Engineer: The target is dephospho-CoA kinase from Paracoccaceae.

Target sequence: MSYLLGLTGSIGMGKSTTAALFAARGCLIWDADVTVHRAYSEGGDGIAEIRKIAATAIDSNGVNRDKLRTLILEDRTLLAKIEAIIHPIVQKDRQAFITSNPGSILVFDIPLLFELNSESDFDAVACVLSTLEMQKTRVMARPGMTRAHLEMIISKQLPAADKAARANYIIDTATEDTAIAAVDSVLKDIKRKVENA

Starting minibinder: MEILGAFVFRRGNYLVTAELVRDDDGEYVLLVYEYYYDDDDDDDDDEYVGSRKYVFRSPSNDPRAYEFIYLLFYSLFQ

Folding the sequences together gives this model.
């Protein structure tokens, strides 16, 4: 039996750093974005089907992401067709990850977990939260981001209080030390629950 | 209109934002914006020069399909 921990959080809240903290403590990490990237890469499971609908975007390395992006912007129906190819591959990969790793704590990096009501897929959900100022700092470190764009995006997302109310665990990433303490606390609680089950 | 998720990337001379929304009719849509900046002149000031808006819909109104549409679009900008 594996323990399925959903990990989610909004842009700039420190989710990838938190996933690394779980990995350093022996958890296995599943990341949908990595799986999508693999499906696009040379030898990936999606190449043959994507070639049927977007052949000009395929090169020696698999899907050329710049070319595919251009095609998607030119044909608004293409993205849904690609999703229909990729979605089953990602679902199969996720299930194989679960079945291949019994007795482990499995952490699933899920960006829209609450927005799409996916809580029931997991034994528990951890939400990464930080101060508004730290969120802005992390996002503003990205080249080309303006404060106005960040403010617009933040104002349109599900409020942090709503996410906090729905999560089983909160991982405070205001500092490295708070994130470490939160991850250690979460794992202590999970290990206790697994041992008593 | 309800915004379920958003991301932002810089791609060369432009900034891309994507927003997954659920409209008032309960339909999901991915809205993509490209913002263009002029970076061929002086110093560290980028001047905004324009934008484009793209609207992506799926024949399926399945929220899990839209989750992967969002992730797929995200992966194209990494």
């Amino acid at each position: 039996m594996s323990y399925l921990l959903g990990l989610t959080g909004s842009i700039g809240m420190g989710k990838s750093t938190t996933a690394a903290l779980f990995a350093a403590r022996g958890c296995l990490i599943w990341d949908a974005d990595v799986t999508v990237h693999r499906a696009y890469s040379e030898g990936g499971d999606g190449i043959a089907e994507i070639r049927k609908i977007a052949a000009t975007a395929i090169d020696s390395n698999g899907v050329n992401r710049d070319k595919l992006r251009t095609l998607i912007l030119e044909d608004r129906t293409l993205l849904a067709k690609i999703e229909a190819i990729i979605h089953p591959i990602v679902q199969k990969d996720r299930q194989a990850f679960i079945t291949s790793n019994p007795g482990s704590i499995l952490v699933f990096d899920i960006p829209l977990l609450f927005e799409l009501n996916s809580e029931s897929d997991f034994d528990a959900v951890a939400c990464v939260l930080s101060t508004l100022e730290m969120q802005k700092t992390r996002v503003m470190a990205r080249p080309g981001m303006t404060r106005a764009h960040l403010e617009m995006i933040i104002s349109k997302q599900l409020p942090a209080a709503d996410k906090a109310a729905r999560a089983n665990y909160i991982i405070d990433t205001a500092t490295e030390d708070t994130a470490i303490a939160a991850v250690d606390s979460v794992l202590k609680d999970i290990k206790r629950k697994v041992e008593n089950a | 209109m309800e915004i379920l998720g958003a991301f932002v990337f810089r791609r060369g001379n432009y900034l891309v934002t994507a927003e997954l929304v659920r409209d008032d009719d309960g339909e999901y849509v991915l809205l993509v914006y490209e913002y263009y900046y002029d970076d061929d002149d002086d110093d560290d000031d980028d001047e905004y020069v324009g934008s484009r808006k793209y609207v992506f819909r799926s024949p399926s109104n399945d929220p899990r399909a839209y989750e992967f549409i969002y992730l797929l679009f995200y992966s194209l900008f990494q």

Analyst: All structures and outcomes here are computed predictions, untested by experiment.

Engineer: The first round changes the binder's F to D at position 56 and Q to D at position 78. What happens?

Analyst: The pair is predicted to be strongly deleterious, so the starting design stays. Binder F56, on the fourth strand, rests against target I72, R76 and L79, while terminal Q78 hydrogen-bonds to target D33. The variant has no reliable placement. Aspartate plausibly suits neither a largely greasy patch nor an acidic neighbor.

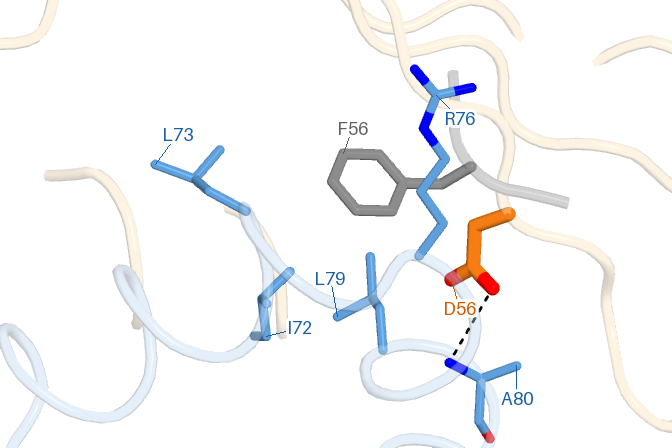
F to D at position 56 beside target I72, L73, R76 and L79, with old side chains gray, new ones orange and target residues blue. Throughout, dashed lines are the polar contacts of just the one model drawn; only those that persist from model to model count as bonds in the text.

Engineer: What about Y to L at position 28 and F to Q at position 73?

Analyst: This is also predicted to be strongly deleterious and is dropped. Binder Y28, on the third strand, grazes target L116, and the helix's F73 lies against target L79. No trustworthy complex emerges. Glutamine may be too polar there, though either mutation could be responsible.

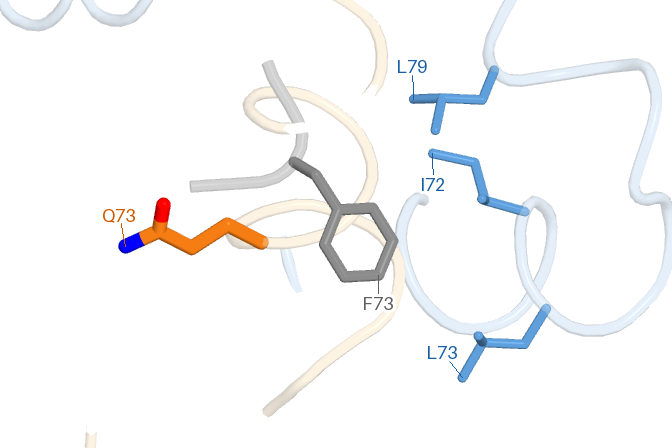
F to Q at position 73, overlaid on the earlier pose, near target I72, L73 and L79.

Engineer: Next come L to R at position 15 and R to A at position 64.

Analyst: They are predicted to be strongly beneficial and give the best design so far. On the binder's second strand, L15 leans on target H149, whereas R15 reaches target G144 and hydrogen-bonds to its backbone. Binder position 64 only brushes target H87 either way. Binder I3 gains a backbone hydrogen bond with target K156, although binder E19 loses its salt bridge to that lysine. Arginine may anchor the target's loop, but its effect isn't isolated.

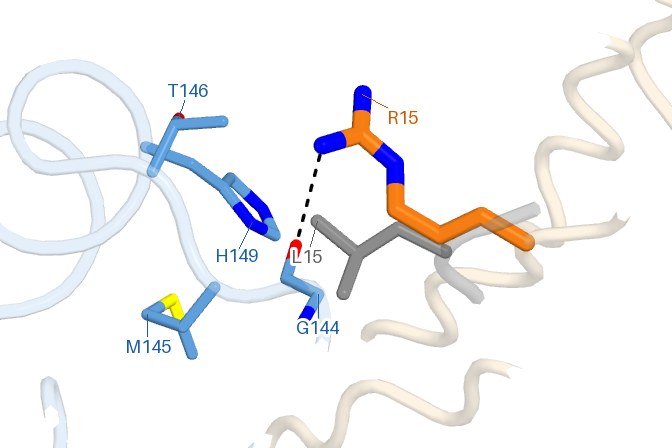
L to R at position 15 with target G144, M145, T146 and H149.

Engineer: And Y to H at position 74 with S to W at position 75?

Analyst: The prediction is strongly deleterious, so neither is kept. In the binder's helix, H74 hydrogen-bonds to target D33, where tyrosine simply rested. W75 presses on target V36, H37, Y40, V63 and R65, far more than serine did. Yet binder L72 loses target V36 and E83, and binder F73 loses target L73. The bulky ring may unseat the helix.

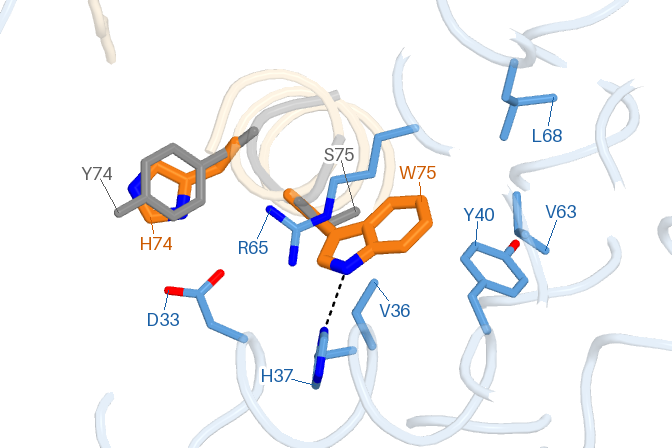
S to W at position 75 and Y to H at position 74 among target D33, V36, H37, Y40 and R65.

Engineer: How do E to D at position 19 and R to T at position 22 fare?

Analyst: They are predicted to be beneficial, and both carry forward. On the binder's second strand, D19 keeps glutamate's hydrogen bond to target H149 with a shorter side chain. T22 gives up arginine's faint contact with target E115, and binder L76 leaves target Y40. These contacts don't explain the gain.

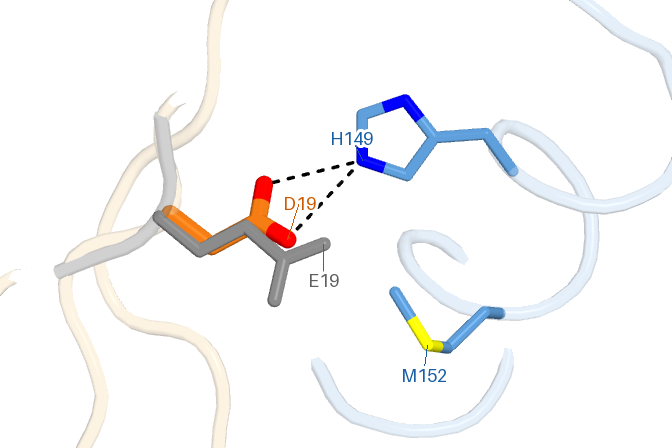
E to D at position 19 near target H149 and M152.

Engineer: Now V to T at position 8 and R to M at position 10?

Analyst: A strongly deleterious result is predicted, and both are discarded. On the binder's first strand, T8 keeps valine's contacts with target G144 and M145 and adds a hydrogen bond to the G144 backbone. M10 retains G144 but loses arginine's contact with target P143. Farther away, contacts shift, with binder F68 losing target I86. An added hydrogen bond evidently doesn't guarantee improvement.

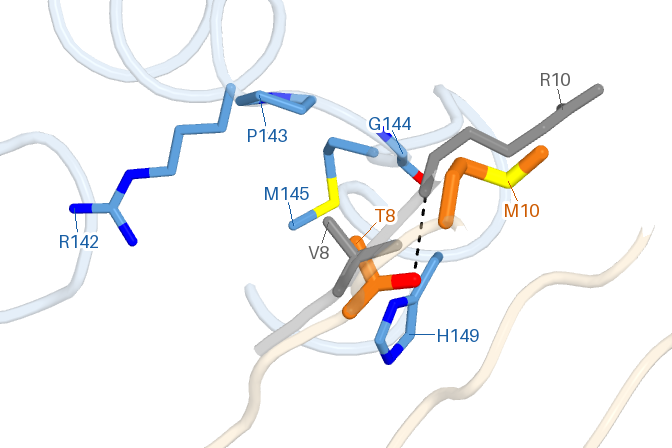
V to T at position 8 and R to M at position 10 beside target R142, P143, G144 and M145.

Engineer: What of F to D at position 9 and T to S at position 17?

Analyst: That is predicted to be strongly deleterious and goes no further. Binder F9 hardly meets target P143, while binder T17 sits against target H149. The variant's position is uncertain. Replacing a strand's aromatic residue with aspartate might disturb the binder's own fold.

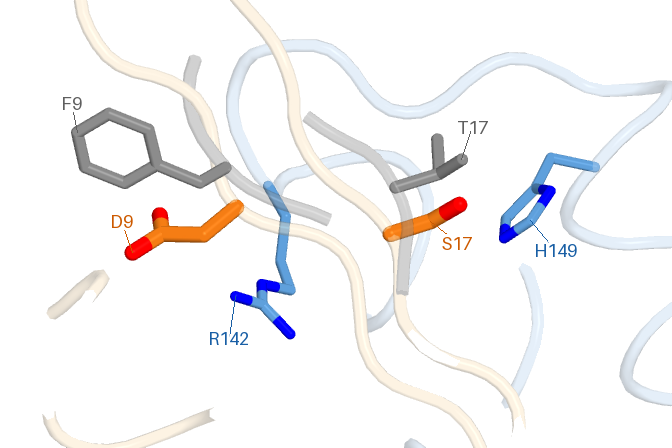
T to S at position 17 and F to D at position 9, with target R142 and H149.

Engineer: Take R to L at position 11 and V to W at position 55.

Analyst: Predicted to be strongly deleterious, they are set aside. Binder R11 forms a salt bridge with target D66, despite the like charge of target R69 nearby, and binder V55 skims target R76. The variant finds no dependable pose. Leucine cannot form that bridge, but tryptophan's bulk could matter too.

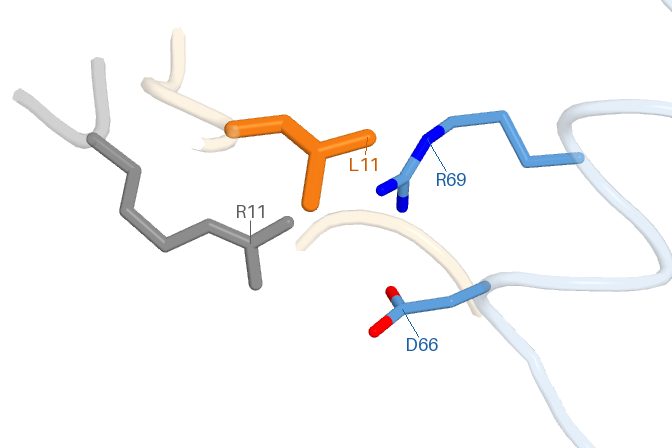
R to L at position 11, overlaid on the earlier pose, near target D66 and R69.

Engineer: And A to Y at position 6 with F to D at position 77?

Analyst: The best design so far stays, as these are predicted to be strongly deleterious. Binder A6 fits against target I153, and binder F77, at the helix's end, against target R69. With no convincing pose, I can only infer that tyrosine crowds its site or that aspartate lacks the ring's broad surface.

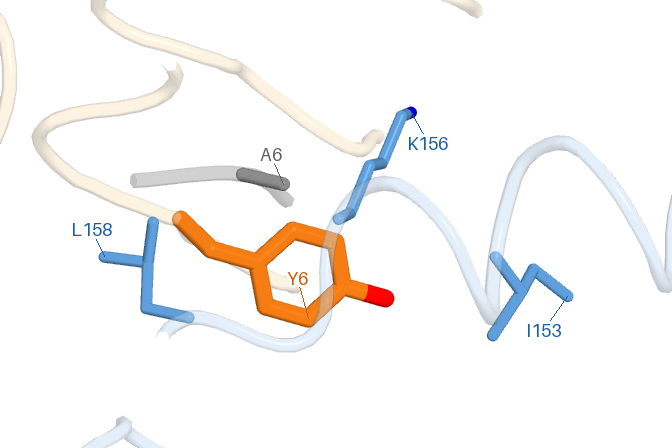
A to Y at position 6 near target I153, K156 and L158.

Engineer: Suppose it's Y to F at position 28 and F to M at position 77.

Analyst: That is predicted to be deleterious, though less severely, and isn't adopted. Binder positions 28 and 77 still touch target L116 and R69, respectively. Binder L76 regains target Y40, but binder F73 loses target I72 and L73. An aromatic face against the arginine may help seat the helix, or tyrosine's hydroxyl may matter.

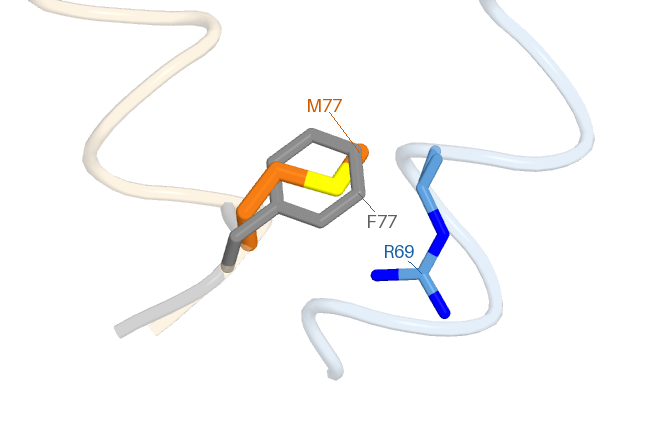
F to M at position 77 beside target R69.

Engineer: How about K to A at position 53 and L to F at position 71?

Analyst: They come out as strongly deleterious in the prediction and are dropped. Binder K53 only grazes target R76, whereas the helix's L71 nestles against target A32, D33 and V36. The variant can't be placed reliably. That spot may be too tight for phenylalanine.

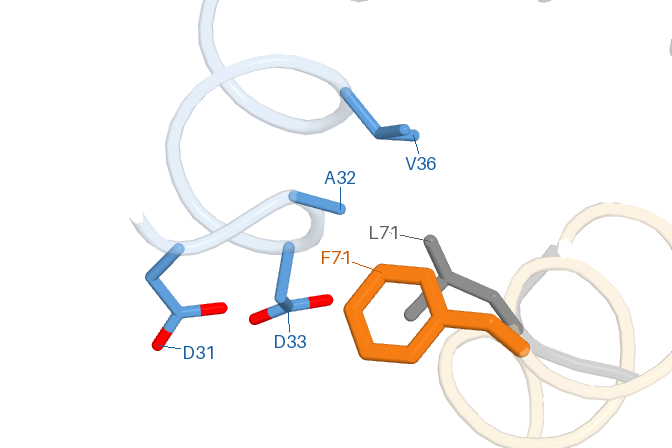
L to F at position 71 with target D31, A32, D33 and V36.

Engineer: Then E to Q at position 2 and F to M at position 68?

Analyst: These are predicted to be beneficial and join the best design so far. Binder Q2 stays peripheral, brushing target L158 as well as K156. In the binder's helix, M68 keeps phenylalanine's contacts with target E83, H87 and V90 but loses V36 and I86. Flexible methionine may fit more comfortably, though the credit can't be divided.

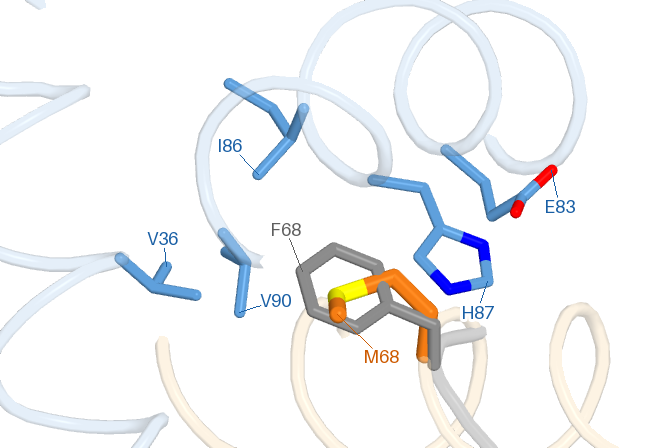
F to M at position 68 among target V36, E83, I86, H87 and V90.

Engineer: What do A to S at position 65 and I to L at position 69 do?

Analyst: They are predicted to be neutral and aren't retained. In the binder's helix, S65 hydrogen-bonds to target E83, which alanine scarcely reached. L69 keeps isoleucine's contacts with target L79 and E83 and adds A80. The additions bring no apparent net gain.

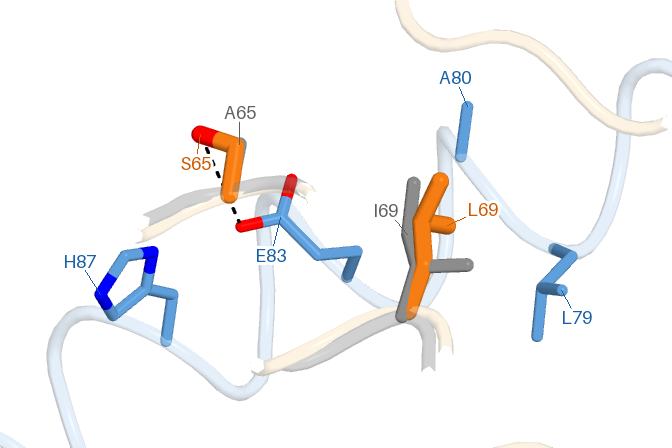
I to L at position 69 and A to S at position 65 near target L79, A80, E83 and H87.

Engineer: And D to E at position 45 with P to L at position 59?

Analyst: The pair is predicted to be strongly deleterious and is rejected. Both lie in binder loops, where D45 has no lasting target contact and P59 just reaches target A80. No credible pose results, which the contacts don't explain. Proline's rigidity may shape its loop.

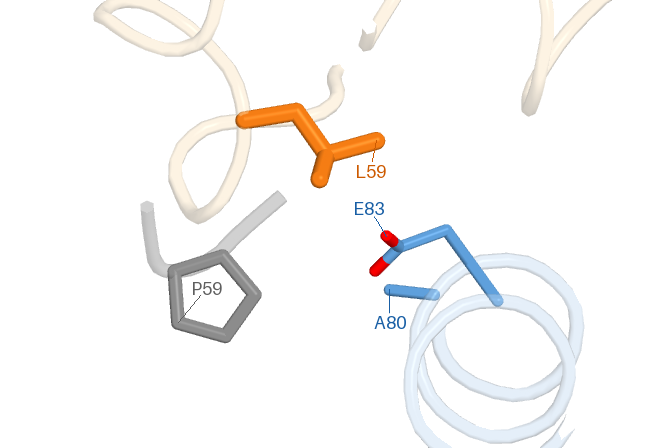
P to L at position 59, overlaid on the earlier pose, near target A80 and E83.

Engineer: What about L to T at position 72 and S to A at position 75?

Analyst: The predicted effect is neutral, so neither carries forward. Binder L72 touches target V36, Y40, I82, E83 and I86, while T72 touches L79 and I82 and makes a backbone-mediated hydrogen bond with Y40. Binder A75 trades a backbone hydrogen bond with target R65 for contact with V36 and Y40, perhaps offsetting the smaller threonine.

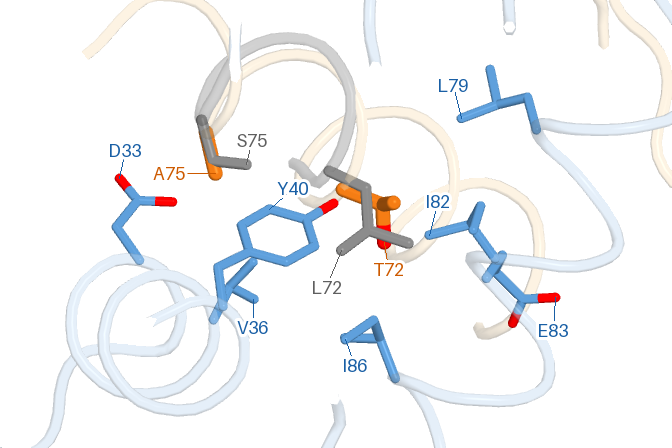
L to T at position 72 and S to A at position 75 among target V36, Y40, L79, I82 and I86.

Engineer: Which design is best overall?

Analyst: The one combining rounds 3, 5 and 12, predicted to be far better than the start, with a confidently modelled interface.

Final sequence: MQILGAFVFRRGNYRVTADLVTDDDGEYVLLVYEYYYDDDDDDDDDEYVGSRKYVFRSPSNDPAAYEMIYLLFYSLFQ

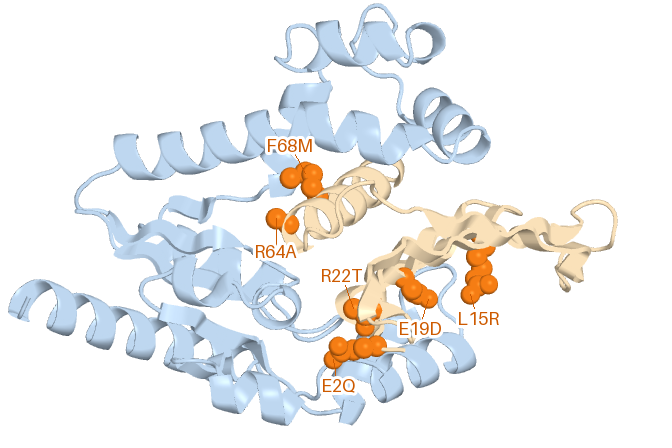
The final complex, with the target pale blue, the binder pale orange and side chains differing from the start as orange spheres.

Engineer: So what does this target want from a binder?

Analyst: The predictions favor a largely hydrophobic helix face, with binder M68 against target H87 and V90, L71 against A32 and V36, and medium-sized residues at 69 and 72. They favor aromatic binder residues at 56, 73 and 77, covering target I72, L73, L79 and R69, and a small residue at 75.

Along the binder's strands, they favor small A6 against target I153, V8 and R10 against the loop around G144, and I3 pairing with the K156 backbone. The preferred polar links are binder R15 to target G144, D19 to H149, and R11 to D66.

They disfavor replacing those aromatics with polar residues, adding bulk at binder positions 6, 71 or 75, and assuming that residues with little target contact are free to change. Because every mutation came paired, each single-position preference remains an inference.